Our target was the S-adenosylmethionine decarboxylase proenzyme from Chloroflexota, the precursor of an enzyme of polyamine synthesis. The site lay mostly across beta strands, where hydrophobic, aromatic and charged side chains mingled.

The target sequence was: MNQLEPLGILILKSLGTQILLDLENCNSDILDDIDLIKTILKEAASLSGATIIGETFHKFQPVGVTGVVSIAESHICIHTWPEYSYASVDIFSCGDDFNLETASQIIGERLESTDSFSRVIERGLRDGQSNEDSNK

We began from this 68-residue minibinder: RTFTQEELQLLNELALQKIQEAESDEEAEAYMRLHGHVNPGLRADEPYDSDELNAAYDDFMAALAANS

The predicted pose of the binder on its target:
Amino acid sequence: MNQLEPLGILILKSLGTQILLDLENCNSDILDDIDLIKTILKEAASLSGATIIGETFHKFQPVGVTGVVSIAESHICIHTWPEYSYASVDIFSCGDDFNLETASQIIGERLESTDSFSRVIERGLRDGQSNEDSNK
Amino acid sequence: RTFTQEELQLLNELALQKIQEAESDEEAEAYMRLHGHVNPGLRADEPYDSDELNAAYDDFMAALAANS
């Protein structure tokens, strides 16, 4: 039985690389524009070498957008807080199906962010030693 | 409650799956909020807790129960 099931959830594991990107000082009008956010993420995926297979976007009240663009076994996710001029971007790739750094750069430029931070995380089980690079 | 990094990684993946499966904006909202609040915890590289994450987690679990 699943050893991580203390959350009562069937757990799915994947192998890949994740970039967590914090974009500060973004253009708040862009962050609250669901159609433009959708266009930006789809552009970032396409220009980074990916084929989009799905998308889900939601406009929050009073402000804010969350969106996901699916790319085979990969994704680009964004959450915006226009009230703080801030966006959180989660880019995940299994293998080499698109260029994570190119996608990050495009999104940061299109949101007009002037201050950003990113962290790279290796995800999933491998070789029986589970996340051997936890200290990277 | 405090979440381990392993739990946060699993919640990140599960929330994304539920967002993509959701059939309405209302169903997706709780899933999307959890996904957004898990990400700060993933950057922390240690067990993590925040009031925002805990509230989002409670809403997520409620949404799962209501839509299962």
């Amino acid at each position: 039985m699943n050893q991580l099931e203390p959350l009562g959830i069937l757990i799915l594991k994947s192998l890949g690389t994740q970039i967590l990107l914090d974009l500060e000082n973004c253009n708040s009008d862009i962050l609250d524009d669901i159609d433009l956010i959708k266009t930006i993420l789809k552009e970032a995926a396409s220009l980074s070498g990916a084929t989009i297979i799905g998308e889900t976007f939601h406009k929050f009240q009073p402000v804010g957008v969350t969106g996901v663009v699916s790319i085979a076994e990969s994704h680009i996710c964004i959450h915006t807080w226009p009230e703080y001029s801030y966006a959180s971007v989660d880019i995940f790739s299994c293998g080499d199906d698109f260029n994570l750094e190119t996608a990050s750069q495009i999104i940061g430029e299109r949101l007009e962010s002037t201050d950003s931070f990113s962290r790279v995380i290796e995800r999933g089980l491998r070789d029986g030693q589970s996340n051997e690079d936890s200290n990277k | 409650r405090t979440f381990t990094q392993e739990e946060l990684q699993l919640l990140n993946e599960l929330a994304l799956q539920k967002i993509q499966e959701a059939e309405s904006d209302e169903e997706a909202e709780a899933y999307m909020r959890l996904h957004g609040h898990v990400n700060p915890g993933l950057r922390a590289d240690e067990p993590y807790d925040s009031d925002e994450l805990n509230a989002a987690y409670d809403d997520f679990m409620a949404a799962l129960a209501a839509n299962s």

The structures and changes in binding you will meet were all predicted, never measured. Each variant was made from the working design, the best so far, and compared with it. Mutations were always in the binder.

The first variant changed glutamate 7 to glycine, glutamate 13 to isoleucine and glutamine 20 to histidine in helix 1, and the loop's aspartate 45 to serine. Glu7 had no lasting partner; the others bonded to target Arg123, Ser70 and Arg119, respectively. Once these mutations were made, the predicted interaction was undermined. No reliable pose emerged, perhaps because the salt bridges to the arginines were gone.

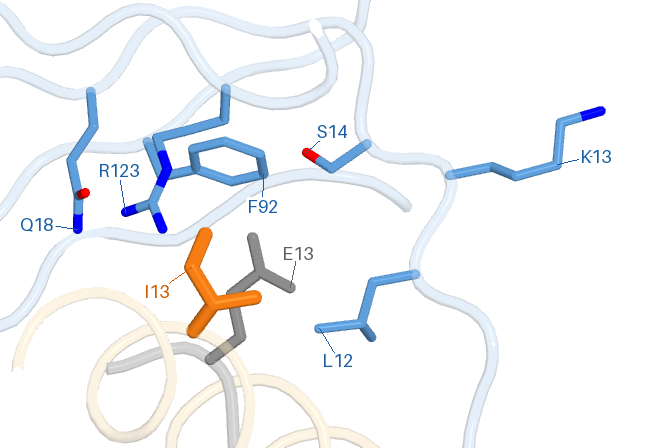
Glutamate 13 to isoleucine near target Gln18 and Arg123, with the old side chain gray, the new orange and target residues blue. In every panel, a dashed line is a polar contact in that particular model; a bond that most other predictions lack is treated as absent in the text.

Next came histidine 37 to tyrosine, in helix 2, where the histidine grazed target Trp81. With tyrosine in place, the binder was predicted to bind far worse. It could not be placed with confidence, which so marginal a contact did not explain.

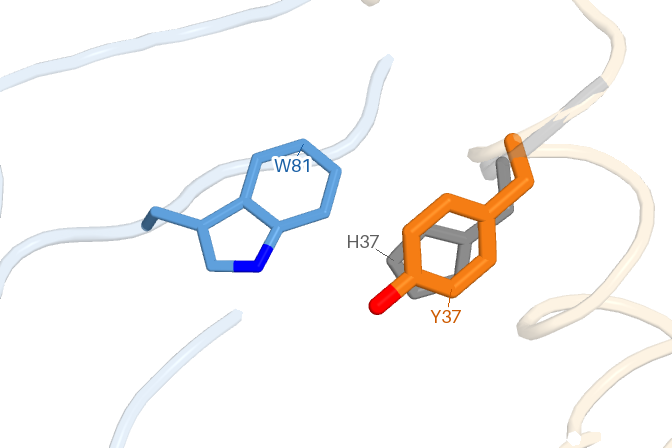
Histidine 37 to tyrosine beside target Trp81, overlaid on the earlier pose.

Another variant changed arginine 1 to methionine, glutamate 7 to tryptophan, isoleucine 19 to glutamine and glutamine 20 to glutamate. Only Ile19, against target Thr56 and Val68, and Gln20, bonded to Ser70, had steady contacts. The model expected binding to fall. The pose was uncertain; added polarity beside target Val68 may have contributed.

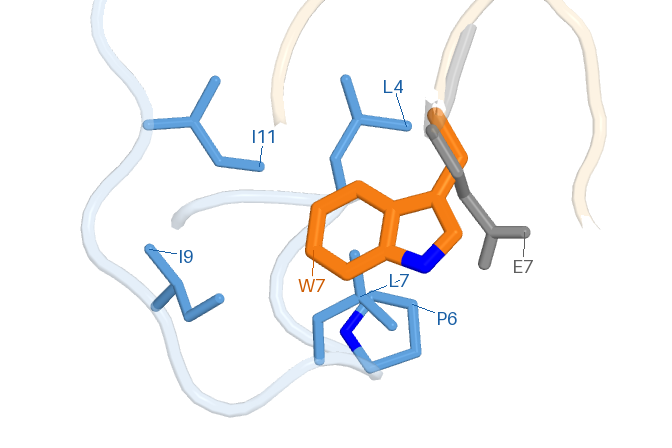
Glutamate 7 to tryptophan near target Leu7 and Ile9, overlaid on the earlier pose.

In helix 2, alanine 28 went to lysine, glutamate 29 to aspartate and methionine 32 to phenylalanine. Ala28 had no steady partner, Glu29 touched target Phe60, and Met32 lay on Thr56, His58 and Thr66. The predicted outcome was a gain of affinity, and this became the working design. Lys28 reached target Thr56, Asp29 hydrogen-bonded to His58, and Phe32 added Gly67 and His79, although binder Asp25 left His58. The ring probably covered the strands more fully, but the mutations shared the credit.

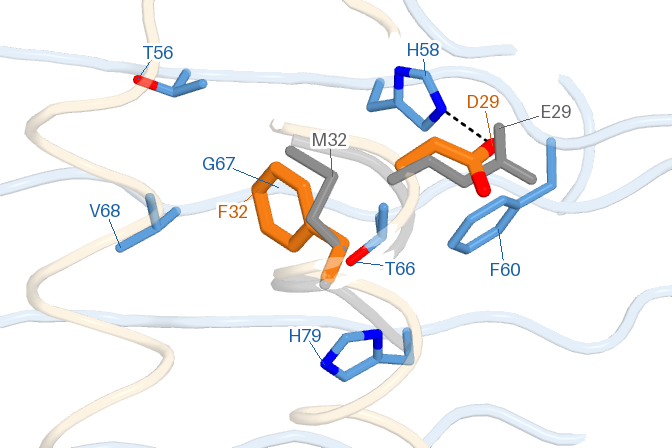
Methionine 32 to phenylalanine and glutamate 29 to aspartate, near target Thr56, His58 and Phe60.

Then glutamate 13 went to alanine, phenylalanine 32 to lysine, leucine 42 to valine and aspartate 45 to phenylalanine. The acids had paired with target Arg123 and Arg119, Phe32 had covered the Thr66 patch, and Leu42 had touched Leu20 and Arg119. Once these changes were made, the modelled interaction was severely undermined. No dependable pose remained, plausibly because ring packing and salt bridges were removed together.

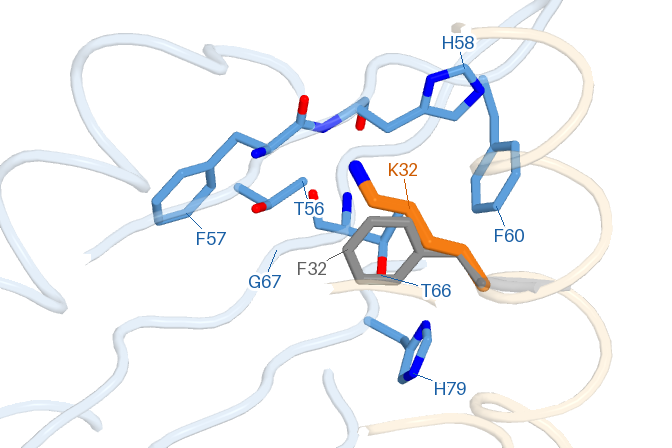
Phenylalanine 32 to lysine near target His58 and Thr66, overlaid on the earlier pose.

The next variant changed asparagine 12 to tyrosine, glutamate 13 to aspartate, glutamine 20 to phenylalanine and proline 40 to leucine. Asn12 had hydrogen-bonded to target Gln18 and Asp90, Glu13 had paired with Arg123, Gln20 had brushed Ser70, and Pro40 had no stable contact. With these in place, the binder was predicted to bind far better, and it became the working design.

Tyr12 rested on target Asp90, Asp13 kept the salt bridge, Phe20 covered Val68 and Ser70, and Leu40 met Trp81 and Tyr86. Binder Arg43 gained hydrogen bonds to the target backbone, while binder His35 lost its bond to Asp90. Broader hydrophobic packing and the removal of a helical proline may both have helped.

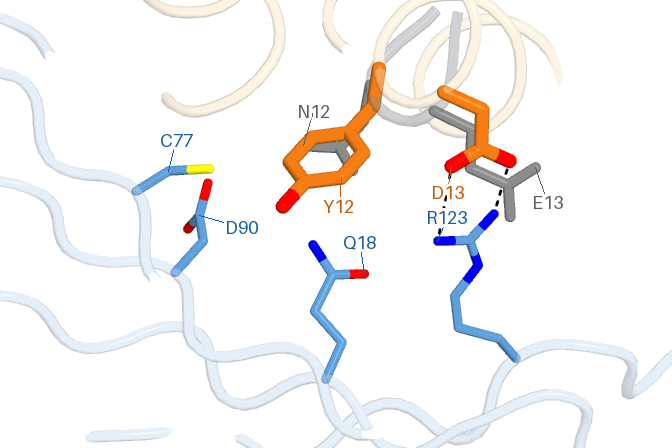
Asparagine 12 to tyrosine and glutamate 13 to aspartate, near target Asp90 and Arg123.

From there, phenylalanine 20 went to tyrosine, phenylalanine 32 to leucine, arginine 33 to lysine and aspartate 45 to arginine. Their target partners had included Val68, Thr66, Phe60 and Arg119, respectively. The model expected binding to fall sharply and offered no trustworthy pose. A smaller residue at 32 and a positive charge facing target Arg119 were both possible causes.

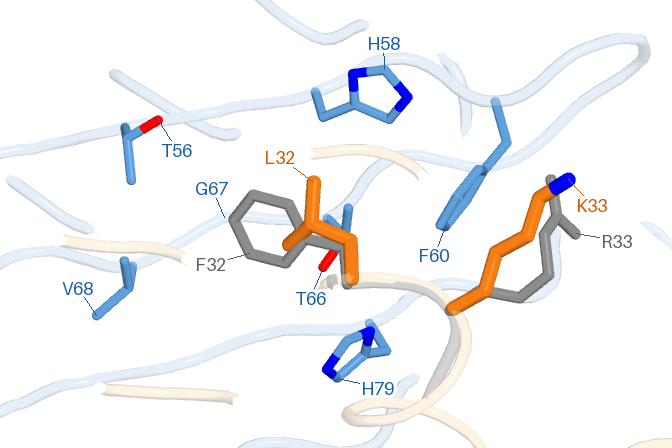
Phenylalanine 32 to leucine and arginine 33 to lysine near target Phe60 and Thr66, overlaid on the earlier pose.

Leucine 42 to aspartate came alone, at a helix 2 position whose backbone hydrogen-bonded to target Arg119. The predicted outcome was a large loss of affinity. Asp42 formed a salt bridge with target Arg123, but binder Gln9 lost its hydrogen bond to that arginine, and binder Arg43 and Asp45 also lost contacts. The new pairing apparently came at the expense of the existing network.

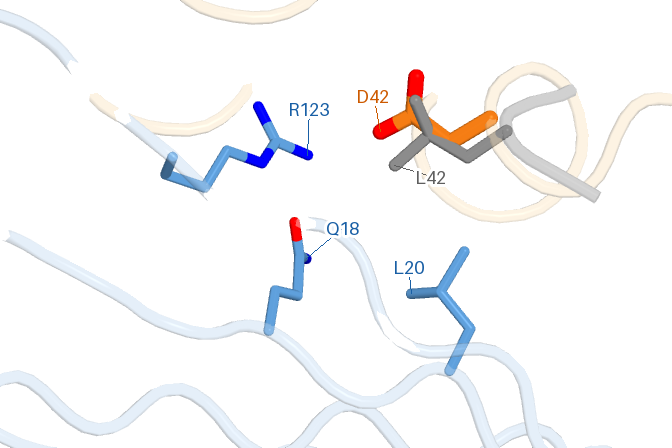
Leucine 42 to aspartate, near target Gln18, Leu20 and Arg123.

Next, isoleucine 19 went to threonine, phenylalanine 32 to tyrosine, leucine 40 to isoleucine and arginine 43 to methionine. Ile19 had skimmed target Thr56 and Val68, Phe32 and Leu40 had occupied their patches, and Arg43 had salt-bridged Asp22 and Asp90. Once these mutations were made, the predicted interaction weakened. Tyr32 hydrogen-bonded to target Thr56 and Ile40 kept leucine's partners. Met43 still lay against target Leu20 but lacked arginine's polar bonds, a likely cost.

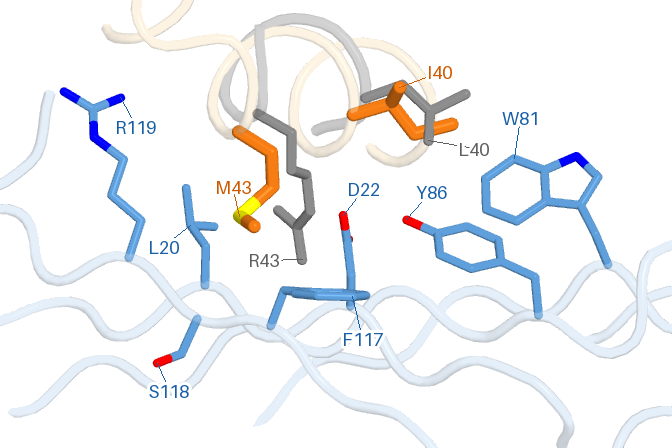
Arginine 43 to methionine and leucine 40 to isoleucine, near target Asp22, Trp81 and Tyr86.

Another variant changed tyrosine 12 to phenylalanine, phenylalanine 20 to histidine and leucine 42 to glycine. Tyr12 had touched target Asp90, Phe20 had covered Val68 and Ser70, and Leu42's backbone had held Arg119. With these in place, the binder was expected to bind far worse. Phe12 stayed on target Asp90 and His20 hydrogen-bonded to Ser70, but Gly42 lost the backbone bond. Glycine may have loosened the helix, and histidine offered a less hydrophobic face.

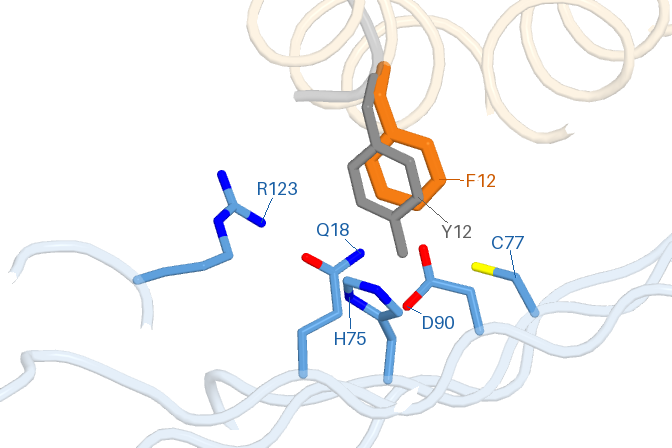
Tyrosine 12 to phenylalanine, near target Gln18, His75 and Asp90.

Histidine 37 to tyrosine then returned, with the histidine again at the fringe of target Trp81. The model expected binding to hold, and the working design stayed unchanged. Tyrosine also merely brushed Trp81. The same mutation had fared differently earlier, so its effect seemed to depend on the rest of the binder.

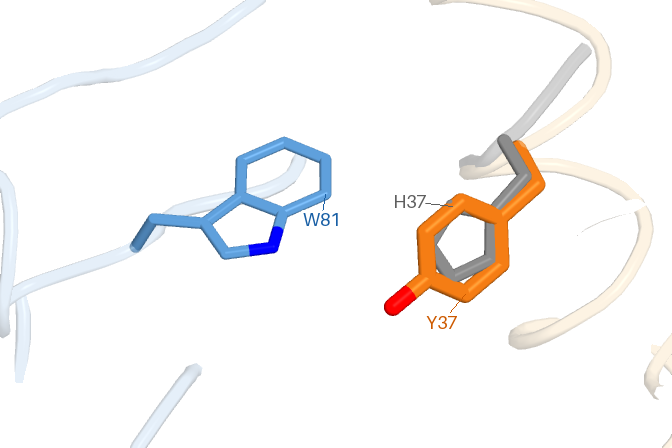
Histidine 37 to tyrosine, beside target Trp81.

Asparagine 39 to serine altered a helix 2 residue that hydrogen-bonded to target Asp90. The predicted outcome was a gain of affinity, and serine joined the working design. It kept that bond, while binder Gln9 lost its bond to target Arg123. A shorter side chain may have fitted more easily, but the contacts alone did not explain the gain.

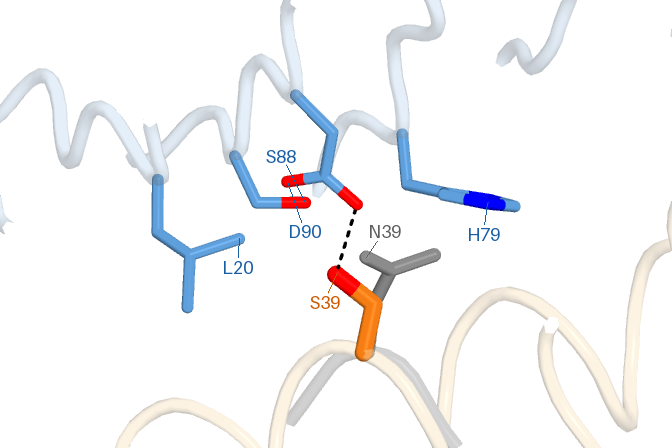
Asparagine 39 to serine, near target His79, Ser88 and Asp90.

Phenylalanine 32 to arginine replaced the ring lying on target Thr56, His58, Phe60, Thr66 and Gly67. Once it was made, the computed interaction was greatly undermined. No convincing pose was found. This single mutation suggested that the patch would not readily bury a positive charge.

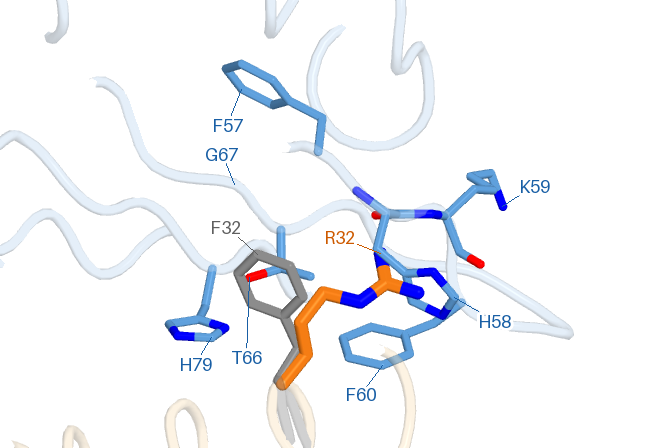
Phenylalanine 32 to arginine near target His58 and Phe60, overlaid on the earlier pose.

Then leucine 16 went to methionine, isoleucine 19 to lysine and phenylalanine 32 to leucine. Leu16 had rested on target Val68 and His75, Ile19 had grazed Thr56 and Val68, and Phe32 had filled its patch. With these in place, the binder was predicted to bind much worse. Its placement was unresolved, perhaps because neighbouring hydrophobic contacts were disturbed at once.

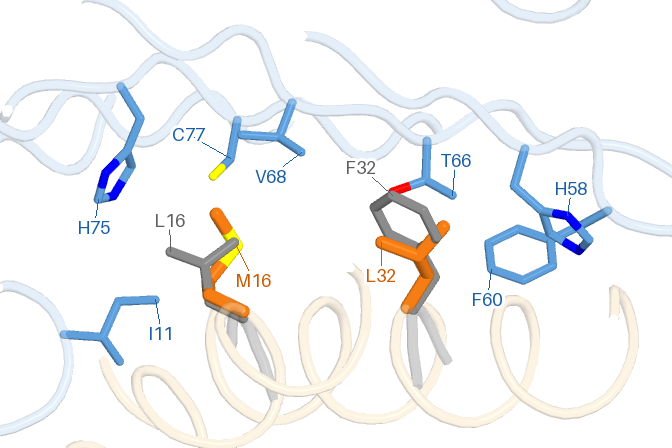
Phenylalanine 32 to leucine and leucine 16 to methionine near target Thr66, Val68 and His75, overlaid on the earlier pose.

The next variant changed aspartate 29 to serine, phenylalanine 32 to valine, arginine 33 to tyrosine and arginine 43 to lysine. The first three had gathered around target Phe60, while Arg43 had bridged Asp22 and Asp90. The model expected binding to fall steeply. Ser29 and Tyr33 scarcely reached the target, Val32 covered less, and Lys43 made no salt bridge. Positive charge alone seemed unable to reproduce arginine's contacts.

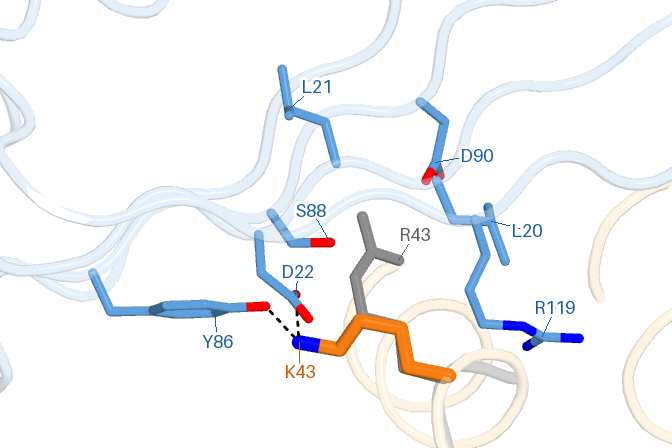
Arginine 43 to lysine, near target Leu20, Asp22 and Asp90.

After that, aspartate 13 went to glutamate, phenylalanine 32 to methionine, histidine 35 to serine and arginine 43 to leucine. Asp13 had paired with target Arg123, His35 had engaged Cys77 and His79, and Phe32 and Arg43 had sat as before. The predicted outcome was a large loss of affinity. The binder shifted; Glu13 kept the salt bridge and Met32 still packed, but Ser35 hardly made contact and Leu43 made no polar bonds. The losses at 35 and 43 probably contributed.

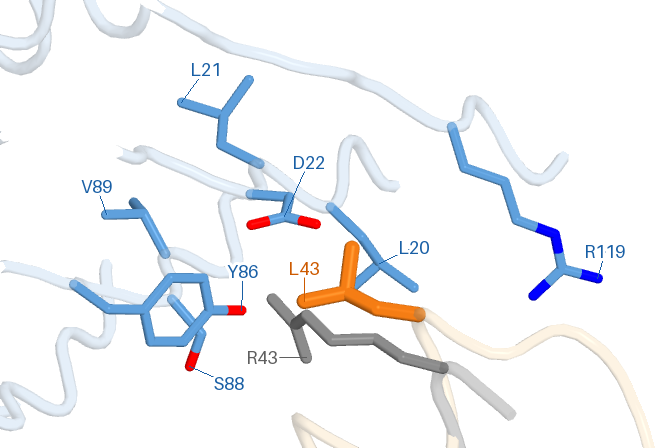
Arginine 43 to leucine, near target Leu20, Leu21 and Asp22.

Another variant changed glutamine 9 to aspartate, leucine 42 to glutamine and aspartate 45 to glutamine. Gln9 had touched target Arg123, and the others had bonded to Arg119. Once these mutations were made, the predicted interaction was roughly preserved, and they were not carried forward. Asp9 salt-bridged target Arg123 and Gln42 hydrogen-bonded to Gln18, possibly offsetting the bonds lost at Arg119.

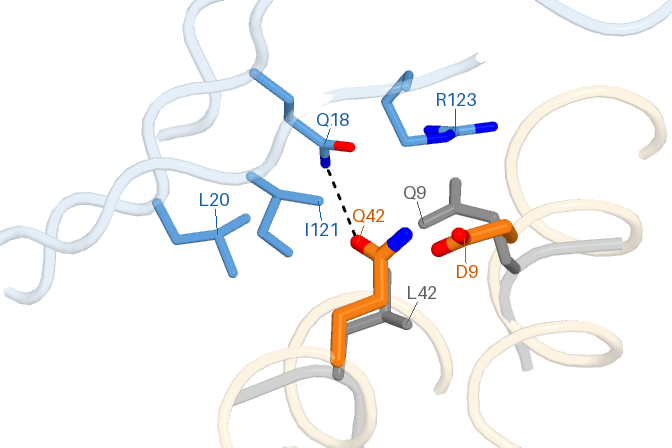
Glutamine 9 to aspartate and leucine 42 to glutamine, near target Gln18 and Arg123.

The best design overall therefore carried Tyr12, Asp13, Phe20, Lys28, Asp29, Phe32, Ser39 and Leu40. It was predicted to bind far better than the start, with a confidently modelled interface.

Its sequence was: RTFTQEELQLLYDLALQKIFEAESDEEKDAYFRLHGHVSLGLRADEPYDSDELNAAYDDFMAALAANS

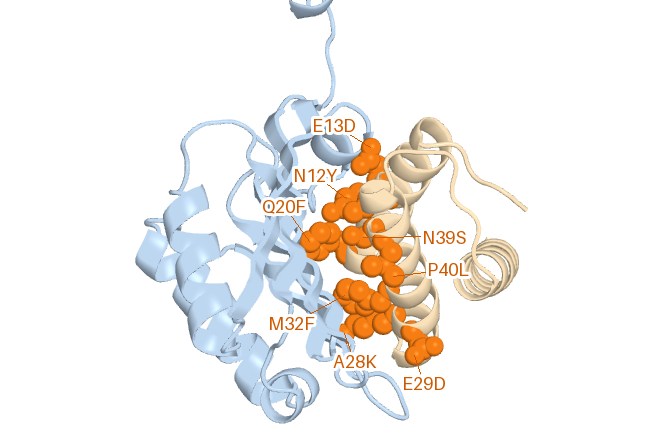
The final complex, with the target pale blue, the binder pale orange and side chains that differ from the start as orange spheres.

So what did this target want? The predictions favored phenylalanine at binder position 32, over target His58 and Thr66, and arginine at 43, reaching Asp22, Asp90 and the strand backbone. Between them, they favored histidine at 35 against target His79, a small hydrogen-bonding serine at 39, and leucine at 40 on Trp81 and Tyr86. Hydrophobic residues at 16 and 20 suited target Val68, tyrosine at 12 suited Asp90, and aspartates at 13, 29 and 45 suited Arg123, His58 and Arg119. Most of these preferences were inferred from grouped mutations. The clearest things to avoid, on these predictions, were a positive charge at 32 and aspartate at 42, even though the latter gained a salt bridge.